Interviewer: The target is the ArnR1-like winged helix-turn-helix domain-containing protein from Myxococcia, possibly just one domain of it.

Target sequence: MAASVDDQTARKGILKQLARNAGSVHIRELHEFSTLRFSRGHQEFSALMEGLVADGLVLYDGQVFHLTEEGQAACGGMLM

Starting nanobody sequence: EVQLVESGGGLVQAGGSLRLSCVASGIDVGAHLVAWYRQPPGNERDWVATIYKEHIAYADSVKGRFTVSRDNAKNTLYLQMNSLEPEDTATYYCWDLRNDIWGQGTLVTVSS

Folding the sequences together gives this model.
Amino acid sequence: MAASVDDQTARKGILKQLARNAGSVHIRELHEFSTLRFSRGHQEFSALMEGLVADGLVLYDGQVFHLTEEGQAACGGMLM
Amino acid sequence: EVQLVESGGGLVQAGGSLRLSCVASGIDVGAHLVAWYRQPPGNERDWVATIYKEHIAYADSVKGRFTVSRDNAKNTLYLQMNSLEPEDTATYYCWDLRNDIWGQGTLVTVSS
């Protein structure tokens, strides 16, 4: 049984966190955010990020997750 | 258990080509975000390329020269390196995001 926040809410939170930080957050900091706000461990966090990459909203450059142009557009309605 | 093993490194002349392999076990390489990194002698590890499903990204320093591909039947990730330069000299590693596991690395030396 999982008493955690659902994946859609966690995805949204992660995208909002990226947008708040000019579209870029280091993996360590984003992982910590995910743990503190959504109780997600490394494997669950990684799966969420893989989903965001698959949807073309985020990319990973080896240290930092970046919102893509599509990700920035998707976040425009969330934070405005 | 998850294991990644790189191979294909060696000595090559500037302008040459080399293909690296990363053989995975314990995971399906096609189902995970996997990346290539490199560590030049005496320097920190630098990102080279990321692949997840059809999404591929490259570091600016290798765009147009390096290509990542995958053979799911062999559970293997490849890095094709063309137009090699001495600055590409490094130990090359593959990395699996889901399990945070690195391979042992394969050394590429590019001579001028």

Designer: Every structure and binding outcome here is a computational estimate, and none has been measured.

Interviewer: Numbering each chain sequentially, the first replacement is L97I, in the nanobody's CDR3. The leucine rests against the target's S46, and its backbone hydrogen-bonds to H42. What does isoleucine do?

Designer: It comes out behind the starting design in the prediction, with no reliable binding arrangement. Isoleucine is just as hydrophobic but branches closer to the backbone, so shape probably matters against this target helix.

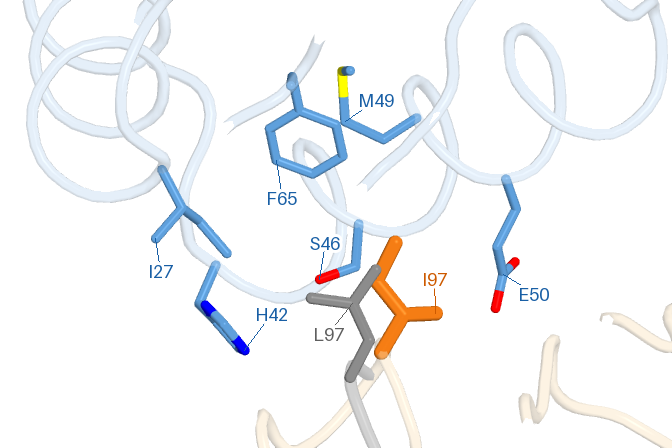
Close-up of L97I near the target's H42 and S46, with the old side chain gray, the new one orange and target residues blue. Only one of the repeated predictions is pictured each time, with dashes for its possible hydrogen bonds; the description keeps to bonds found in a majority of the models.

Interviewer: What about Y52S, in CDR2? That tyrosine lies across the target's E50, V53 and A54.

Designer: Predicted binding is reduced, and the nanobody's placement becomes uncertain. Serine keeps a hydroxyl but is likely too short to cover that stretch of helix.

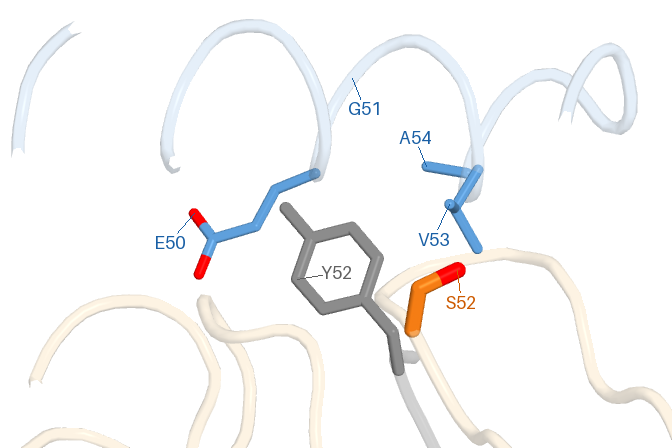
Y52S beside the target's E50, V53 and A54.

Interviewer: H55V is also in CDR2. The histidine touches the target's V53 and A54 and hydrogen-bonds to the A54 backbone. How does valine compare?

Designer: It falls behind in the prediction, without a dependable model of the complex. Valine might suit those nonpolar neighbors, but its side chain cannot hydrogen-bond, which may be the cost.

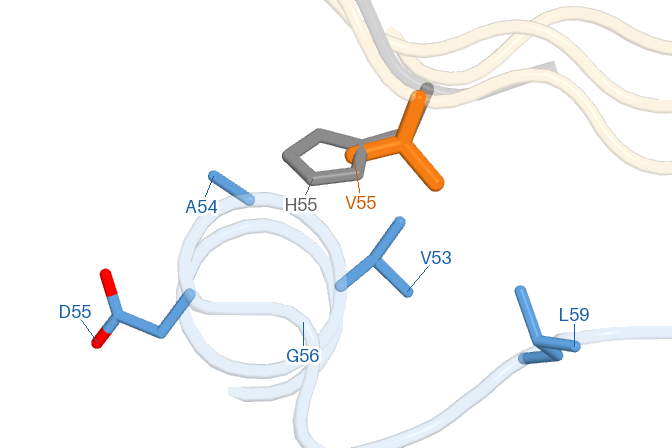
H55V with the target's V53, A54 and G56.

Interviewer: In CDR3, W95 leans on the target's Y60. What happens with W95E?

Designer: Predicted binding drops, and no convincing complex emerges. Glutamate puts a charge where a broad aromatic surface met the tyrosine, so it probably gives up packing and is harder to shield from water.

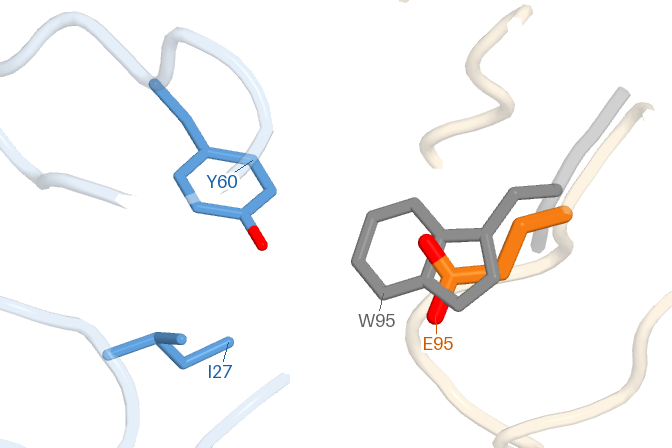
W95E near the target's I27 and Y60.

Interviewer: H55W puts a different ring where histidine meets the target's V53 and A54. How does that go?

Designer: This variant comes out behind in the prediction, its position on the target unresolved. Tryptophan can donate a hydrogen bond, but from a bulkier ring with different geometry. Together with valine, it suggests the site favors histidine's combination of compactness and polarity.

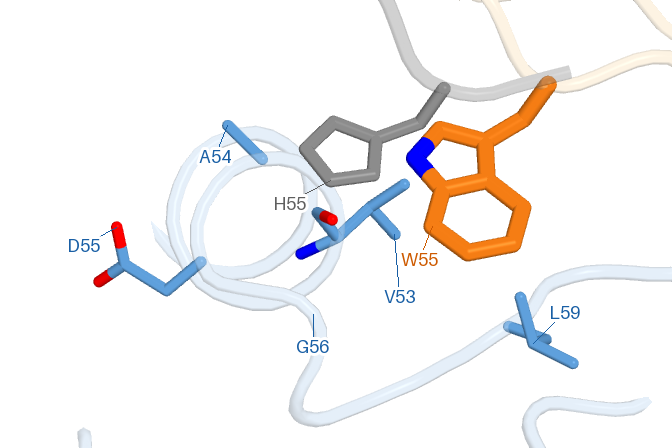
H55W alongside the target's V53, A54 and G56.

Interviewer: In CDR1, L33 sits against the target's E50 and hydrogen-bonds to it through its own backbone. What does L33N give?

Designer: Reduced predicted binding, and no trustworthy placement. Asparagine is similar in size and could in principle keep the backbone bond, so I suspect the loss of leucine's nonpolar surface.

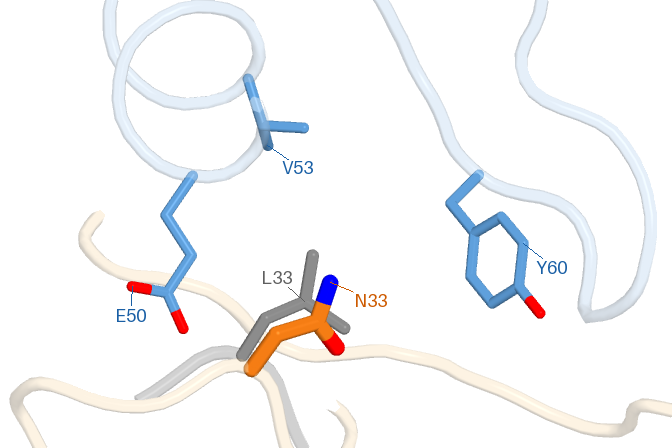
L33N laid onto the earlier design's pose, near the target's E50, V53 and Y60.

Interviewer: L97K changes the leucine that contacts the target's H42 and S46. How does lysine fare?

Designer: It trails in the prediction, and the complex is again poorly defined. Lysine is long, flexible and charged, so it may not fill the space as leucine does. The starting nanobody remains the working design.

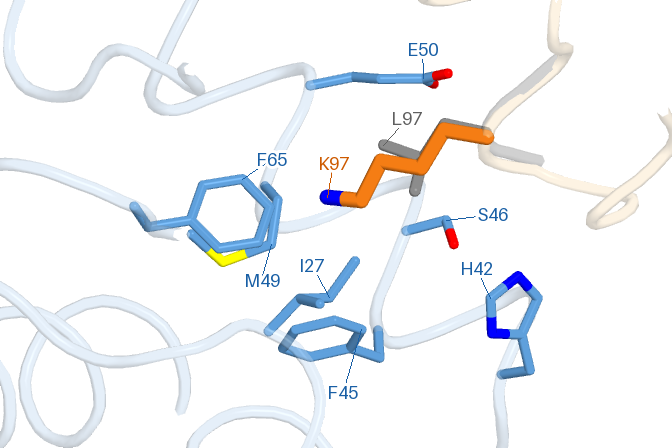
L97K laid onto the earlier design's pose, with the target's H42, S46 and E50.

Interviewer: A57, in CDR2, has no consistent contact with the target. What comes of A57N?

Designer: Predicted binding is greatly improved, and this becomes the working design. N57 hydrogen-bonds to the backbone of the target's Y60, in a strand that the nanobody's T50 already engages. The amide seems to reach a polar partner that alanine's methyl group cannot use, giving that strand another anchor.

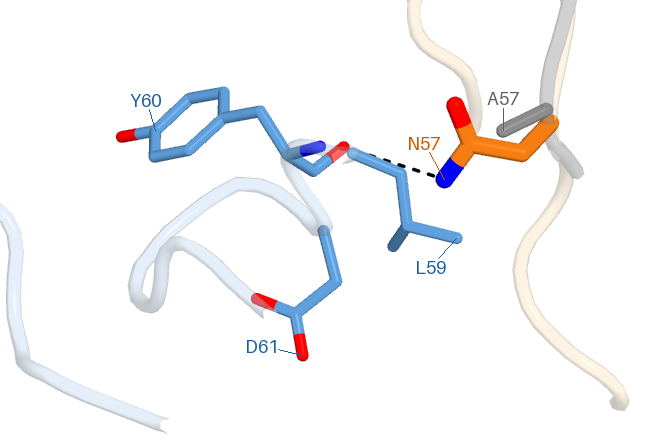
A57N next to the target's L59, Y60 and D61.

Interviewer: A31, in CDR1, only grazes the target's E50. What is the effect of A31R?

Designer: Predicted binding is essentially unchanged, so the working design keeps alanine. Arginine also just brushes E50, with no salt bridge. An opposite charge nearby apparently adds little unless the groups actually pair.

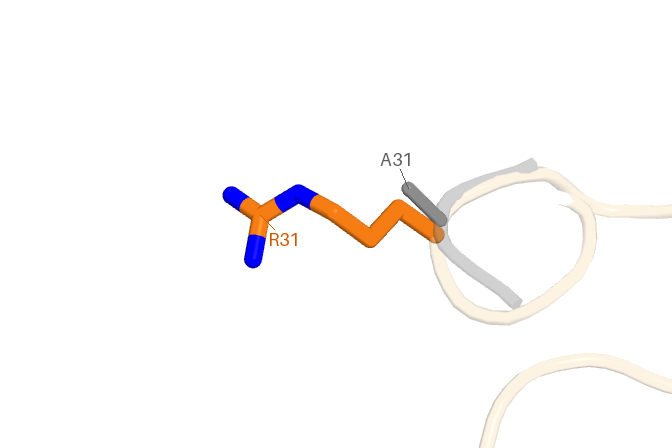
A31R, with no target residue close enough to be drawn.

Interviewer: E54K reverses a charge in the nanobody's CDR2, where the glutamate has no lasting target contact. Does it matter?

Designer: The two are about level in the prediction, and glutamate stays. Lysine finds no regular partner either, so the charge here probably has little bearing on the interface.

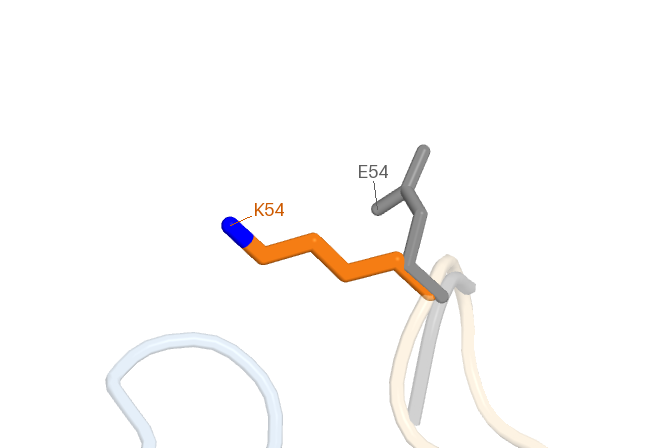
E54K, with no target residue near enough to show.

Interviewer: V34, in CDR1, also lacks a stable contact with the target. What about V34K?

Designer: It comes out ahead in the prediction and joins N57 in the working design. Lysine makes no persistent target contact, so the contacts don't explain the gain. An indirect effect on the neighboring L33 is possible, but that is speculation.

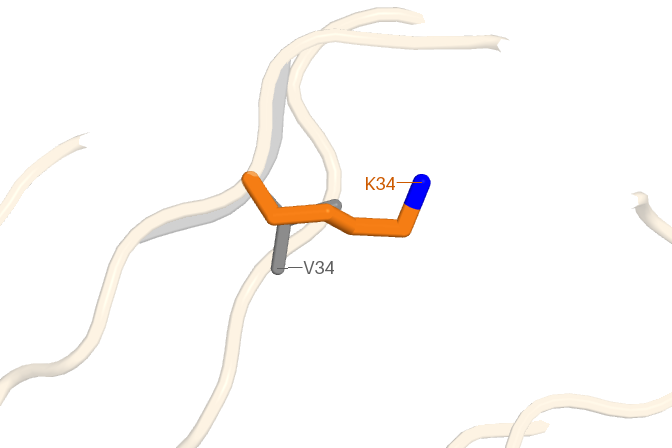
V34K, with no target residue within drawing range.

Interviewer: Y52G removes the side chain that lies over the target's E50, V53 and A54. What follows?

Designer: Predicted binding is sharply reduced, with no credible docked arrangement. As with serine, the helix surface is probably left uncovered, and glycine may also loosen the loop.

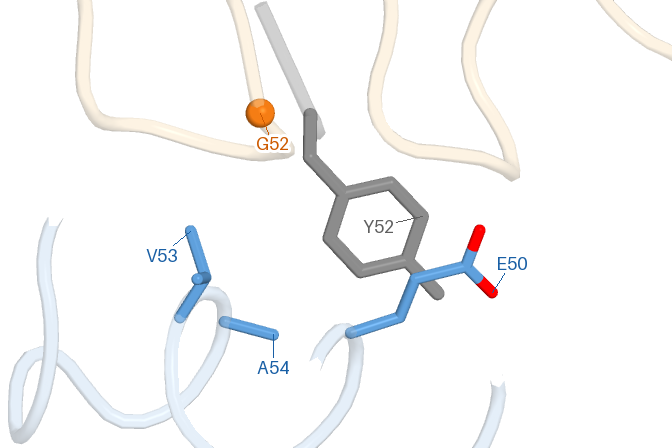
Y52G opposite the target's E50, V53 and A54.

Interviewer: Next door, the nanobody's K53 makes only glancing contact with the target's A54. How does K53W do?

Designer: It comes out behind in the prediction, so lysine stays. Tryptophan has no consistent target contact, meaning the added bulk brings no new packing. Losing so faint a contact hardly explains the decline, and the cause is unclear.

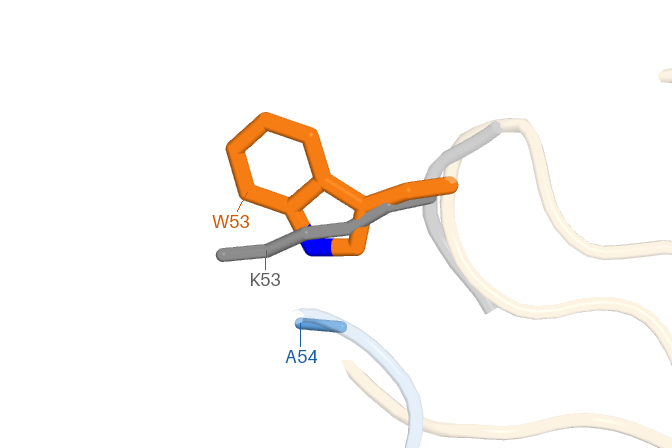
K53W near the target's A54.

Interviewer: And Y52R, with arginine taking the tyrosine's place against the target's E50, V53 and A54?

Designer: Predicted binding is about the same, and the working design retains tyrosine. Arginine packs against all three residues and hydrogen-bonds to the E50 backbone. Elsewhere, the nanobody's L33 gains contact with V53 and its R98 with E50, but H55 loses a hydrogen bond that it makes to the V53 backbone in the working design. Those changes may cancel out. Evidently the position need not be aromatic.

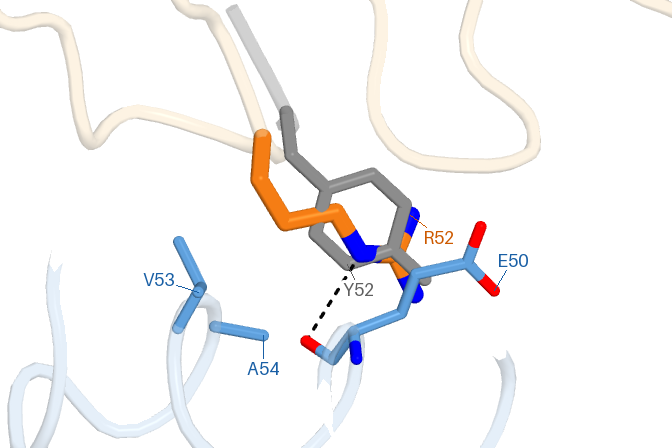
Y52R with the target's E50, V53 and A54.

Interviewer: Y52D puts the opposite charge at that tyrosine, facing the same three target residues. What is the result?

Designer: It lands far behind in the prediction, and the nanobody has no well-defined position. Aspartate is short, like the other residues that fare poorly here, and its negative charge may also repel the target's E50.

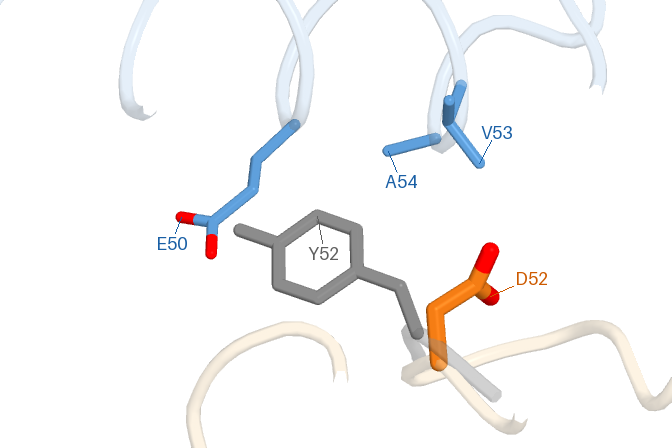
Y52D facing the target's E50, V53 and A54.

Interviewer: L97V shortens the leucine beside the target's H42 and S46. Where does that leave things?

Designer: With a large reduction in predicted binding and no reliable complex. Valine branches near the backbone like isoleucine and has less reach, which fits the idea that this site favors leucine's particular shape.

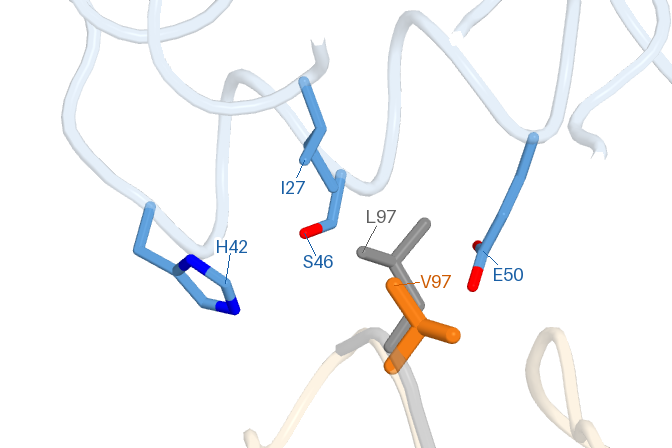
L97V near the target's H42, S46 and E50.

Interviewer: What does L33Y do, replacing the leucine that packs against and hydrogen-bonds to the target's E50?

Designer: Predicted binding falls steeply, and the placement is uncertain. The larger ring may crowd the space. Taken with asparagine, this points to a preference for a medium-sized nonpolar side chain.

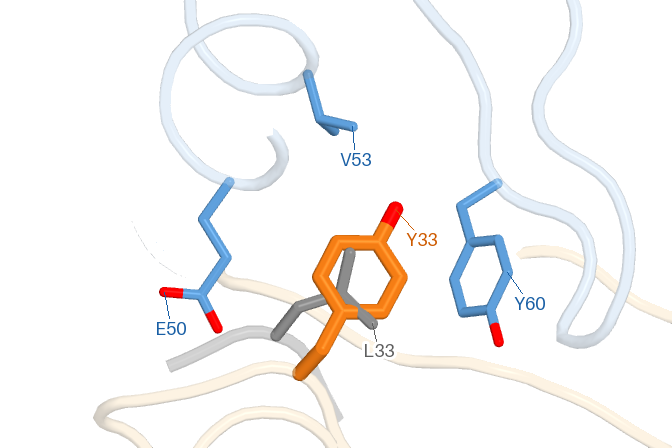
L33Y among the target's E50, V53 and Y60.

Interviewer: Y52H swaps the tyrosine ring on the target's E50, V53 and A54 for an imidazole. How does it compare?

Designer: Predicted binding is improved, and H52 enters the working design. Histidine keeps all three packing contacts and adds a hydrogen bond to the E50 backbone, while the nanobody's R98 gains packing against E50. Arginine makes those gains too, so they cannot be the whole explanation. The difference may be that the compact histidine leaves H55's bond to the V53 backbone intact.

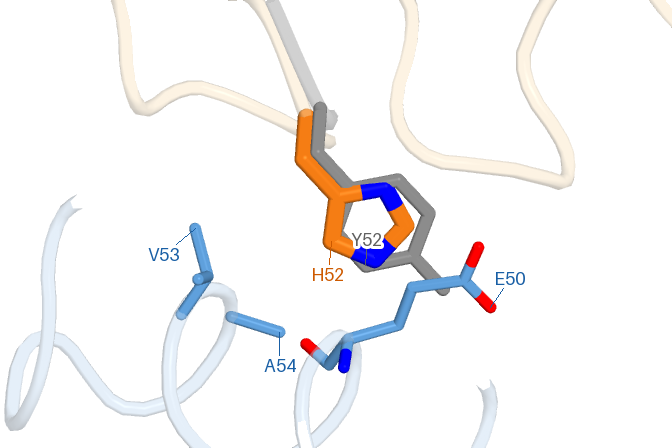
Y52H against the target's E50, V53 and A54.

Interviewer: With H52 present, L97 still rests on the target's S46 and bonds to H42 through its backbone. What does L97V do in this setting?

Designer: It comes out far behind in the prediction, again without a dependable binding arrangement. The gain in CDR2 apparently cannot make up for a poorer fit in CDR3, so leucine stays.

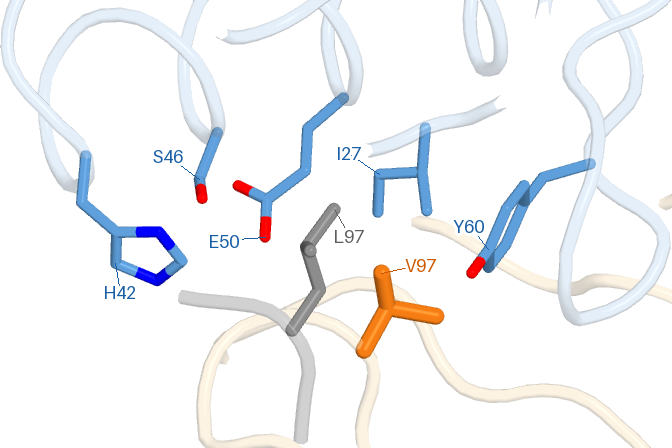
L97V in the H52 design, with the target's H42, S46 and E50.

Interviewer: Which design is best overall?

Designer: The one carrying V34K, Y52H and A57N. Its predicted binding is much better than the starting nanobody's, and its interface is modelled with confidence.

Final nanobody sequence: EVQLVESGGGLVQAGGSLRLSCVASGIDVGAHLKAWYRQPPGNERDWVATIHKEHINYADSVKGRFTVSRDNAKNTLYLQMNSLEPEDTATYYCWDLRNDIWGQGTLVTVSS

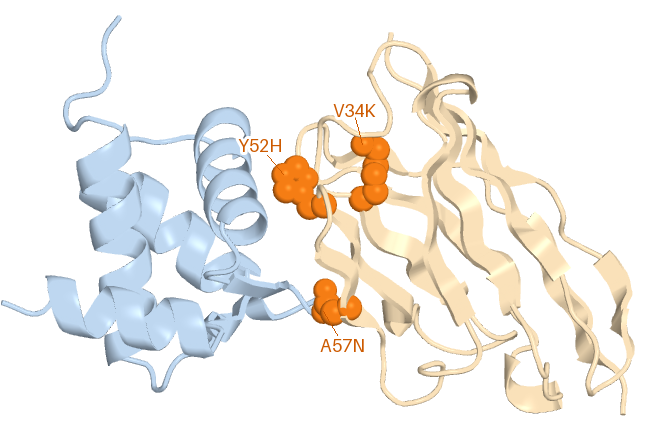
The whole final complex, with the target pale blue, the nanobody pale orange and side chains that differ from the start as orange spheres.

Interviewer: What does this target want from a binder?

Designer: The predictions favor close packing combined with hydrogen bonds to the target's backbone, across two surfaces.

On the helical surface, from the target's H42 to A54, they favor leucine at nanobody positions 33 and 97, packing against E50 and S46 respectively. Position 52 needs enough side chain to cover E50, V53 and A54. Tyrosine and arginine serve, and histidine does best. Histidine at 55 suits the backbones of V53 and A54. The nanobody's R98 contacts Q43 and A47 and forms a salt bridge with E50, though no replacement tests its importance.

On the strand and loop from the target's Y60 to G62, they favor asparagine at nanobody position 57, bonding to the Y60 backbone, and tryptophan at 95, packing against Y60. The nanobody's T50 also bonds to that backbone, while framework residues Y37 and W47 meet G62, with W47 reaching D61 as well. Those three are also untested. Lysine at 34 is favored for reasons the contacts don't reveal.

The predictions argue against short or acidic side chains at 52, isoleucine, valine or lysine at 97, asparagine or tyrosine at 33, valine or tryptophan at 55, glutamate at 95 and tryptophan at 53. Positive charge at 31 or 54, where it finds no firm partner, brings no predicted benefit.